Engineer: This site on a bacterial HicB family protein poses a mixed chemical problem. A helix presents oily side chains around a glutamate, while the neighbouring strand and loop offer a tryptophan and backbone groups that can hydrogen bond. How does one nanobody satisfy both?

The target sequence is: MVDASRYTYRVTWSEPDSEFVGTVAEFPSLSWLADTQYEALDGIIAVVREVVDAMVGTGERPPVPIADRSYSGTFTVRTSPRVHRTLAVEAEEQGVSLNLLVNQKLSAPAGSAGADTKAG

The starting nanobody is: EVQLQESGGGLVQAGGSLRLSCAASGRTYSLIRNGWFRQAPGKEREFVAEIKRPGGITYYADSVKGRFTISRDNAKNTVYLQMNSLKPEDTAVYYCAADSSSGGEYAYWGQGTQVTVSS

This is the structural model for those sequences.
Amino acid sequence: MVDASRYTYRVTWSEPDSEFVGTVAEFPSLSWLADTQYEALDGIIAVVREVVDAMVGTGERPPVPIADRSYSGTFTVRTSPRVHRTLAVEAEEQGVSLNLLVNQKLSAPAGSAGADTKAG
Amino acid sequence: EVQLQESGGGLVQAGGSLRLSCAASGRTYSLIRNGWFRQAPGKEREFVAEIKRPGGITYYADSVKGRFTISRDNAKNTVYLQMNSLKPEDTAVYYCAADSSSGGEYAYWGQGTQVTVSS
């Protein structure tokens, strides 16, 4: 039985709706809008509980919480030849492996990456 | 893919009642907000009623409050609009709508069912 309390919930402000929006990563299509952050969170949690109950009732498996998934740290990236060449050149210039350079970029805050490389 | 189908429209005398149904098919478990809209000839589509889950929270246009009731049967994936004390002004094509968010524009729409109220 999936523990819905372990799903990844988020509350953000929506300017077009002038309300707070509760969302859940494991169910990207679901959201709950409310006047306060607390109500948005409480609402999206309640929605998820009903959705999970409905899925179980029909024999459908709810998604495993992201927090409960295993990640090896190894994965494949496919990118353009131009991006690959750019990274290879930069790695040589810095005296590091391509893998090390990529890990440095992946772990950098989004704003700091813009200072070192061209946008886009 | 979600599909919505209205039924229950027809001709009824003023003062009468009619119940519209909106059956949902496809991946329906995420449909947490259901609504009814109507459009009379030459007019813009207007909101009639809405129901949200969890909680069964309902909202109505002022023009139908006290006369119309929206409800949902979760087991049948069907939303109803019970229309009582019908007036000629209620004549319109009625559309059901559904969404996976509790607010904003509705993502899914039915084809519409005609309701005609004669005096």

Analyst: It divides the work among its three binding loops. CDR1 and CDR2 mostly cover the helix and the tryptophan, while serines in CDR3 hydrogen bond along the backbone. All structures and outcomes here are computed, and none is confirmed by experiment. Numbering runs sequentially along each chain, with no antibody scheme. Each trial is compared with the template, the best design so far.

Engineer: Take tyrosine in place of the binder's Ser102, in CDR3. The serine packs against target Trp32 and hydrogen bonds to the backbone of target Ser31 and Leu33. What is the predicted binding consequence?

Analyst: Greatly reduced binding, with no reliable pose. The serine sits close against the target's backbone, where a ring probably cannot fit.

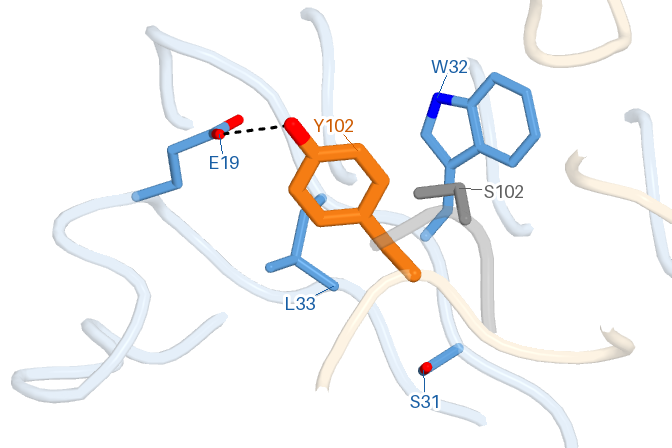
Tyrosine in place of binder Ser102 near target Ser31, Trp32 and Leu33, with the old side chain gray, the new one orange and target residues blue. Each close-up shows one of several predicted models, with close polar atoms joined by dashes; the text goes by what most predictions agree on, which may be fewer bonds.

Engineer: Is phenylalanine in place of that same Ser102 an upgrade?

Analyst: No, a large predicted downgrade, again without a credible pose. Dropping tyrosine's hydroxyl rescues nothing, which points to bulk or the loss of serine's own hydrogen bonding.

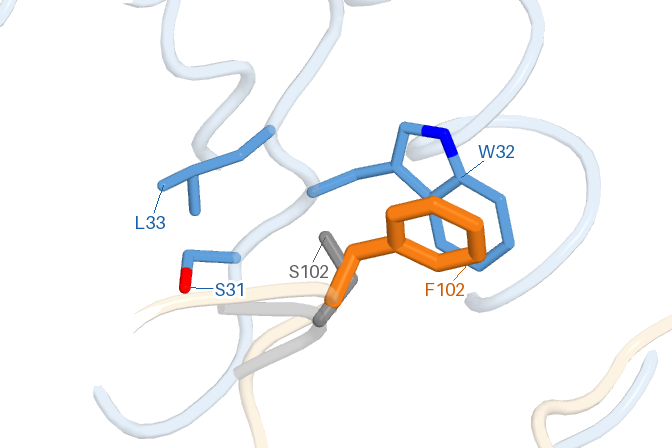
Phenylalanine in place of binder Ser102, with target Ser31, Trp32 and Leu33.

Engineer: How is binding affected by arginine in place of Ser102?

Analyst: Very negatively, in the prediction, and the placement is uncertain. A flexible, charged chain fares like the rings, suggesting that this spot needs something small.

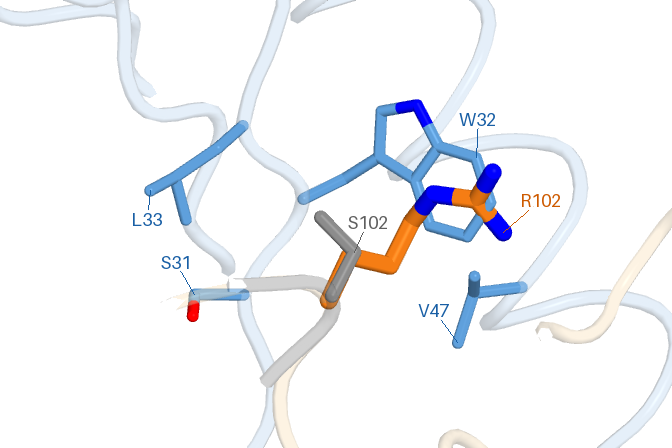
Arginine in place of binder Ser102, overlaid on the template's pose beside target Ser31, Trp32 and Leu33.

Engineer: In CDR1, binder Tyr29 lies against target Val51, Met55 and Glu60. Summarise the effect of lysine in place of Tyr29.

Analyst: Much weaker predicted binding, with no dependable pose. Lysine might pair with the glutamate, but it probably cannot cover valine and methionine as a broad ring does.

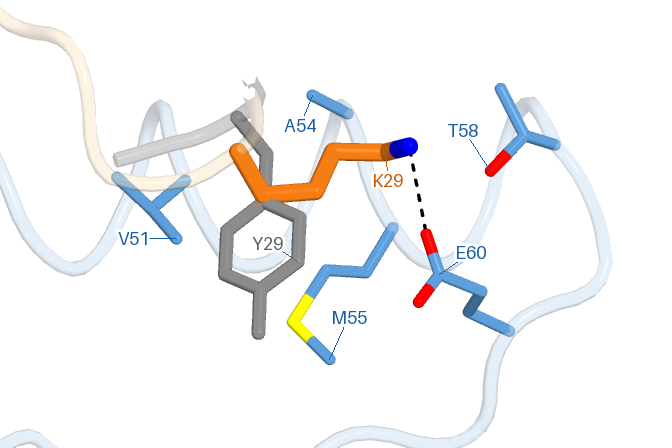
Lysine in place of binder Tyr29, with target Val51, Met55 and Glu60.

Engineer: Binder Ile57, in CDR2, rests on target Trp32. Is leucine in place of Ile57 an upgrade?

Analyst: No, more of a sidegrade in the prediction. Leucine keeps no steady contact, and the salt bridge from binder Arg53 to target Glu50 disappears too. Neither interaction seems essential. The template stays.

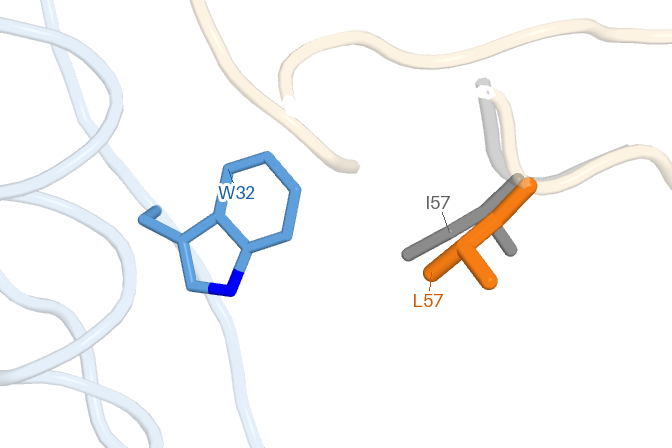
Leucine in place of binder Ile57, with target Trp32.

Engineer: Consider valine in place of the binder's Tyr29, lysine in place of Gly55, glycine in place of Ser100 and tyrosine in place of Ser101. Tyr29 covers the helix and Gly55 grazes target Glu50. Ser100 hydrogen bonds with target Ser29 and Ser31, and Ser101 with Ser31. How is binding affected?

Analyst: It is predicted to fall sharply, leaving no trustworthy pose. Both helix packing and CDR3 hydrogen bonding could suffer, so no single change can be blamed.

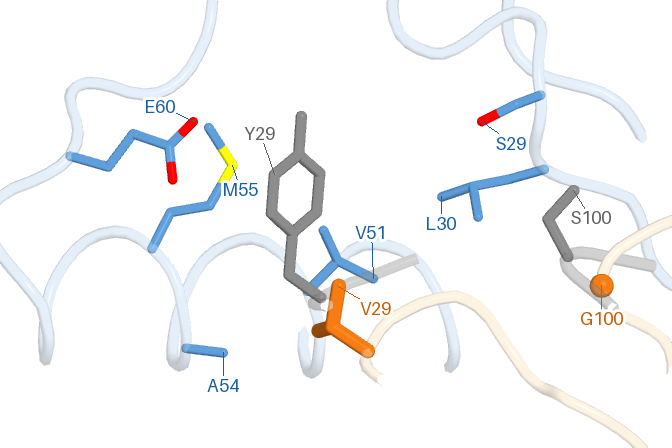
Valine in place of binder Tyr29 and glycine in place of Ser100, with target Ser29, Val51, Met55 and Glu60.

Engineer: Binder Gly104, in CDR3, has no steady contact with the target. What follows from threonine in place of Gly104?

Analyst: Greatly reduced predicted binding and an unresolved pose. The contacts do not explain this. Glycine permits backbone angles that other residues resist, and the loop may need them.

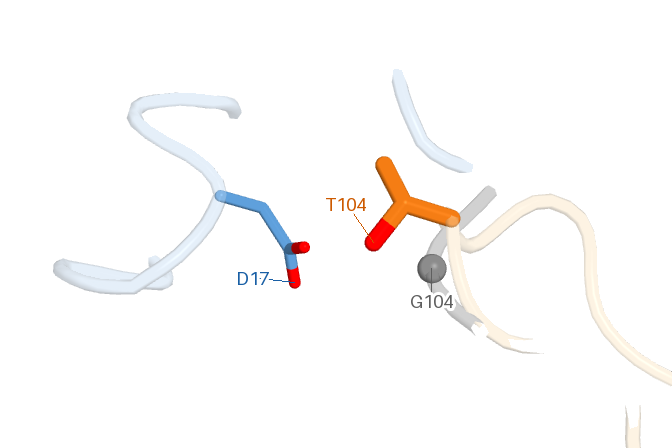
Threonine in place of binder Gly104, overlaid on the template's pose near target Asp17.

Engineer: Combine glycine in place of the binder's Tyr29, aspartate in place of Ser100, lysine in place of Ser101 and arginine in place of Gly103. The first three make the helix contacts and hydrogen bonds already described, while Gly103 brushes target Leu33. Is that an upgrade?

Analyst: No, a steep predicted downgrade, with no reliable placement. Losing the ring and crowding charges into CDR3 are both plausible causes, but they cannot be separated.

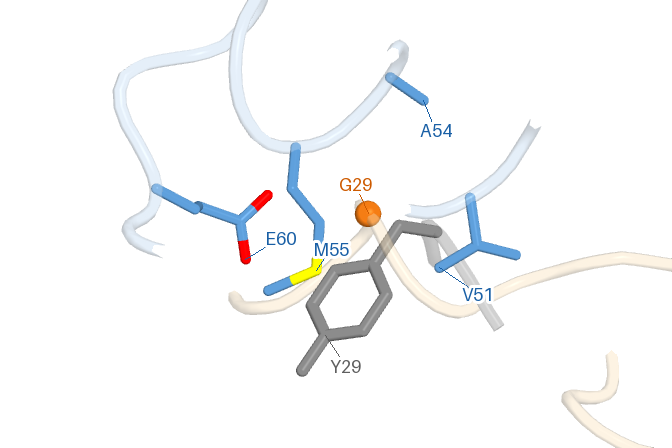
Glycine in place of binder Tyr29, with target Val51, Ala54, Met55 and Glu60.

Engineer: What about isoleucine in place of the binder's Arg53, glycine in place of Pro54, arginine in place of Ser102 and lysine in place of Gly103? Arg53 pairs with target Glu50, and Pro54 packs against target Trp32, Ala46 and Val47. The CDR3 pair adjoins the strand. How does binding respond?

Analyst: Very negatively, by prediction, and no pose is convincing. Arginine at binder position 102 is damaging alone, so this says little about the other changes.

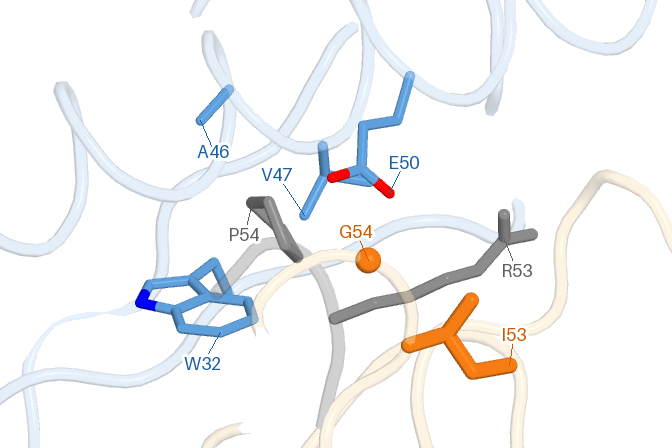
Isoleucine in place of binder Arg53 and glycine in place of Pro54, overlaid on the template's pose with target Trp32, Ala46, Val47 and Glu50.

Engineer: Binder Ile32, in CDR1, touches target Trp32 and Val47. Summarise the consequence of phenylalanine in place of Ile32.

Analyst: Much lower expected binding, without a settled pose. Both residues are hydrophobic, so shape is the likely problem: the space between strand and helix may not take a ring.

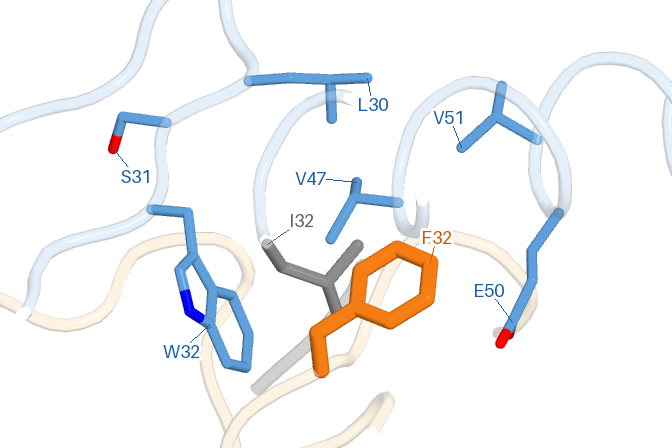
Phenylalanine in place of binder Ile32, with target Leu30, Trp32, Val47 and Val51.

Engineer: Take serine in place of the binder's Tyr29, lysine in place of Arg53, serine in place of Pro54 and leucine in place of Ser100. The first three contact the helix, and Ser100 bonds with target Ser29 and Ser31. Is this an upgrade?

Analyst: No, a major predicted downgrade, and the pose is uncertain. Lysine keeps the charge, but two packing residues become small and polar. That may be the cost, though neither change is isolated.

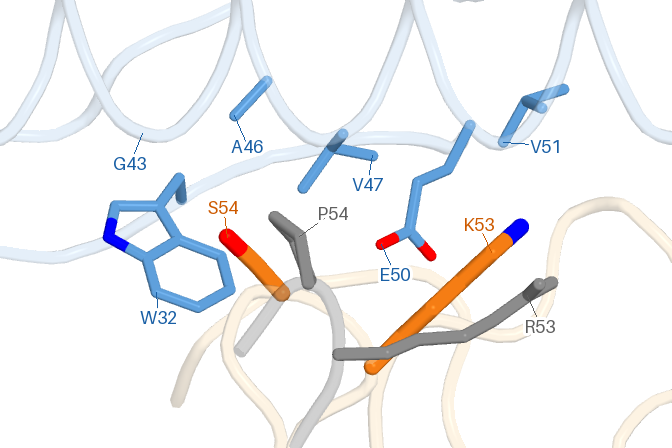
Serine in place of binder Pro54 and lysine in place of Arg53, overlaid on the template's pose with target Trp32, Ala46, Val47 and Glu50.

Engineer: Consider alanine in place of the binder's Ser30, valine in place of Ile32, tyrosine in place of Ser100 and arginine in place of Gly103. Ser30 only skims target Ser29 and Leu30, Ile32 packs between strand and helix, and the other two sit along the target's loop and strand. How is binding affected?

Analyst: Strongly for the worse, in the model, with no dependable pose. Valine might underfill its space, or the larger residues might crowd CDR3.

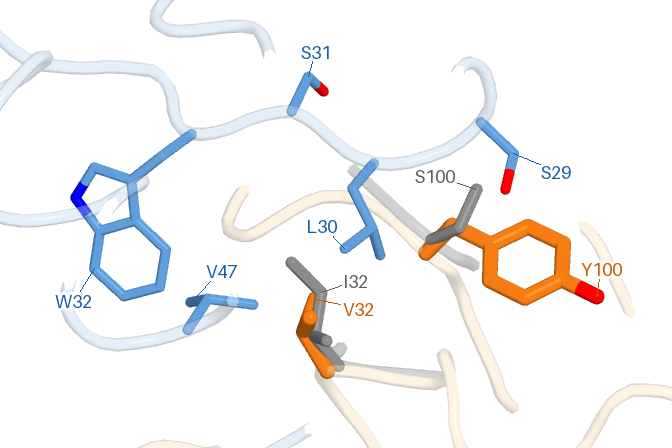
Valine in place of binder Ile32 and tyrosine in place of Ser100, with target Ser29, Ser31, Trp32 and Val47.

Engineer: Return to binder Gly104, which has no steady partner. What does leucine in place of Gly104 do?

Analyst: It greatly reduces predicted binding and leaves the pose undefined. Polar threonine and oily leucine fare alike, supporting the inference that the loop needs glycine's flexibility or tiny size.

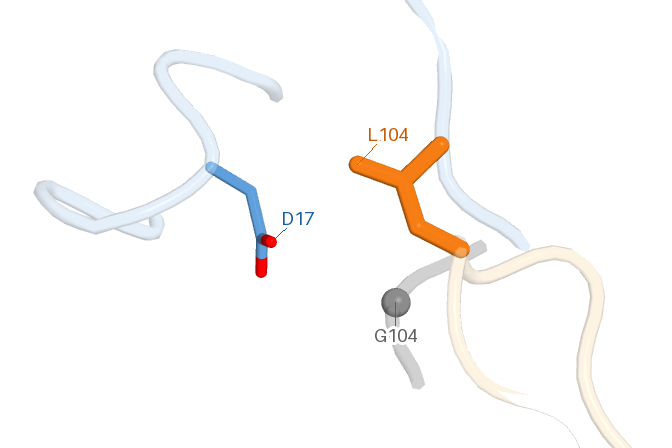
Leucine in place of binder Gly104, near target Asp17.

Engineer: Is histidine in place of binder Pro54, which packs against target Trp32, Ala46 and Val47, an upgrade?

Analyst: No, a large predicted downgrade, with no credible placement. Proline offers a compact nonpolar surface and restrains the loop, and histidine probably supplies neither.

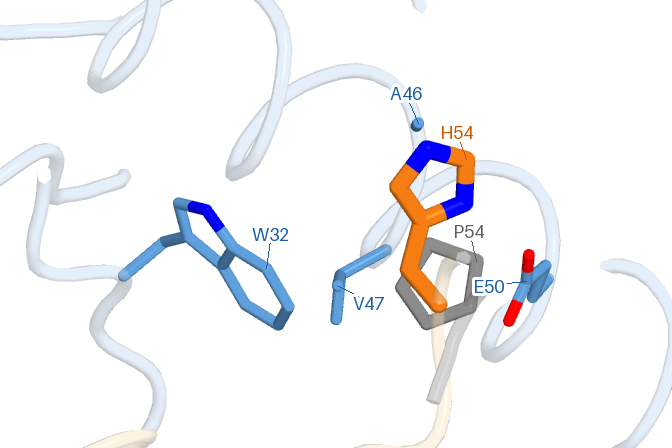
Histidine in place of binder Pro54, with target Trp32, Ala46, Val47 and Glu50.

Engineer: How is binding affected by proline in place of binder Gly55, which lightly touches target Glu50?

Analyst: Negatively, though the predicted loss is less severe. The new proline makes no steady contact. Binder Arg53 gains packing against Glu50, but Pro54 loses target Trp32, suggesting that a stiffer backbone shifts CDR2.

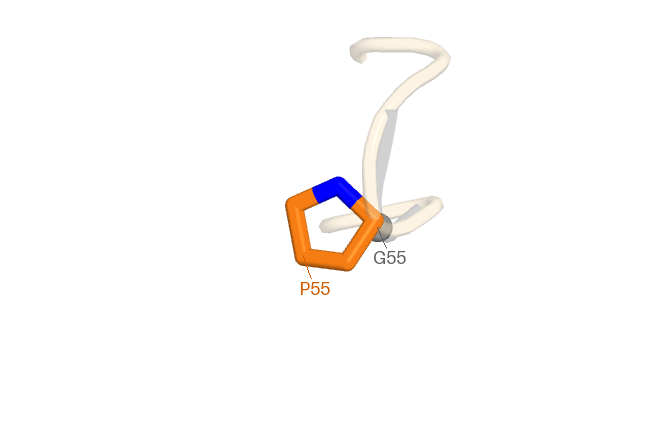
Proline in place of binder Gly55, with no target residue close enough to draw.

Engineer: Summarise the consequence of phenylalanine in place of binder Ser30, the CDR1 residue that skims target Ser29 and Leu30.

Analyst: Enhanced predicted binding, so this becomes the template. The ring packs against target Phe27 and Leu30, probably covering hydrophobic surface that serine leaves unused. Binder Tyr29 also trades target Val51 for Ala54.

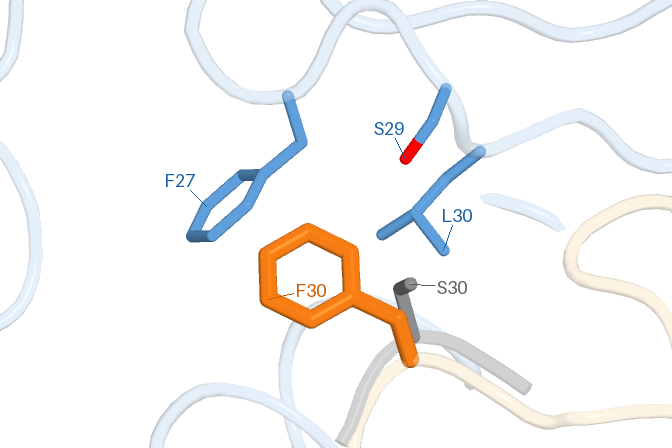
Phenylalanine in place of binder Ser30, with target Phe27, Ser29 and Leu30.

Engineer: In this template, binder Ser100 packs against target Ser29 and hydrogen bonds to its backbone. Is glutamate in place of Ser100 an upgrade?

Analyst: No, a predicted sidegrade, and it is not kept. Glutamate also packs against Ser29 and hydrogen bonds with it, so one polar contact seems to stand in for another.

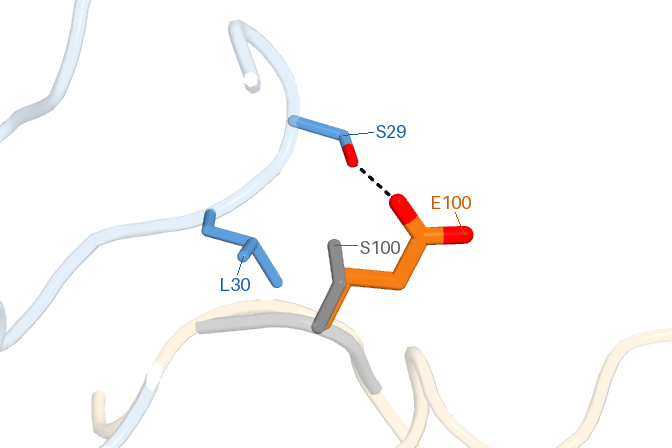
Glutamate in place of binder Ser100, with target Ser29 and Leu30.

Engineer: How is binding affected by methionine in place of binder Gly103, which brushes target Leu33?

Analyst: Negatively, in the prediction. Methionine packs against target Glu19 and Leu33, and binder Tyr29 moves from target Ala54 back to Val51. However, binder Phe30 loses target Leu30, and the Arg53 salt bridge goes. The local gain may come at the price of displacing the other loops.

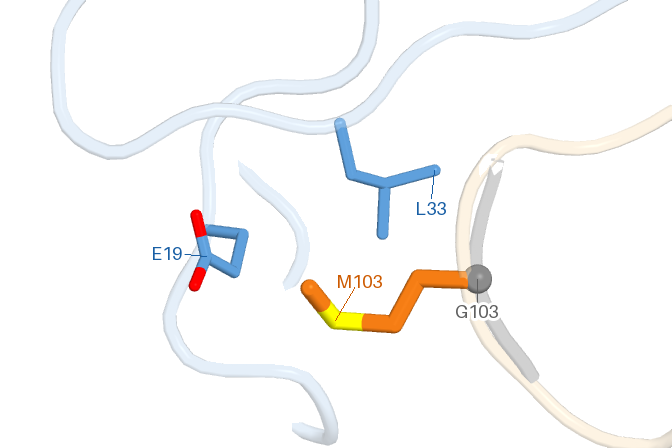
Methionine in place of binder Gly103, with target Glu19 and Leu33.

Engineer: Combine methionine in place of the binder's Phe30, leucine in place of Lys52, asparagine in place of Arg53 and glutamate in place of Ser100. On the target, Phe30 touches Phe27 and Leu30, Lys52 rests on Trp32, Arg53 pairs with Glu50, and Ser100 bonds with Ser29. What is the consequence?

Analyst: Enhanced predicted binding, and all four changes enter the template. Met30 keeps both contacts and reaches target Val51, which binder Tyr29 also regains. Leu52 packs against Trp32, while Asn53 gives up the salt bridge and only grazes target Trp32 and Val47. Glu100 bonds with target Ser29 and, backbone to backbone, with Ser31. Better hydrophobic fit is a plausible reason. Glutamate alone makes little difference, and none of the others is isolated.

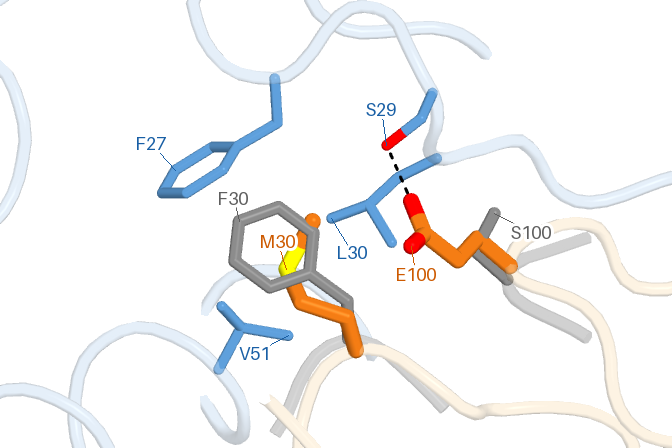
Methionine in place of binder Phe30 and glutamate in place of Ser100, with target Phe27, Ser29, Leu30 and Val51.

Engineer: Which design is best overall?

Analyst: That one, carrying Met30, Leu52, Asn53 and Glu100. It is predicted to bind far better than the starting nanobody, although confidence in its interface is only moderate.

Its sequence is: EVQLQESGGGLVQAGGSLRLSCAASGRTYMLIRNGWFRQAPGKEREFVAEILNPGGITYYADSVKGRFTISRDNAKNTVYLQMNSLKPEDTAVYYCAADESSGGEYAYWGQGTQVTVSS

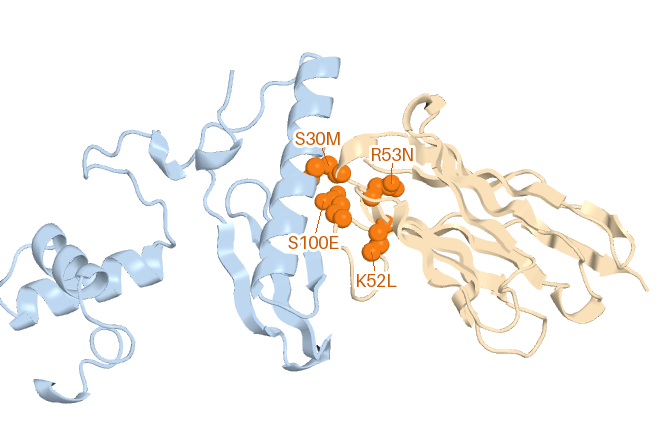
The final complex, with the target pale blue, the binder pale orange and side chains that differ from the start as orange spheres.

Engineer: So what does this target want from a binder?

Analyst: The predictions favor well-fitted hydrophobic packing beside a close run of hydrogen bonds. In CDR1, they favor tyrosine at 29 over target Val51, Ala54 and Met55, and a sizeable hydrophobic residue at 30 against target Phe27 and Leu30. Target Glu60 takes a hydrogen bond from that tyrosine and a salt bridge from binder Arg27. Around target Trp32 and Val47, compact binder residues such as Ile32 and Pro54 suit, with Leu52 accepted on the tryptophan. The salt bridge to target Glu50 appears dispensable.

In CDR3, they favor small Ser102 against the target's strand, with Ser101 bonding to target Ser31 and either serine or glutamate at binder position 100. They argue against bulk at binder position 102, larger rings at 32 and 54, and giving up the ring at 29. They also favor keeping binder Gly55, Gly103 and Gly104, which touch little but may let the loops hold their shape.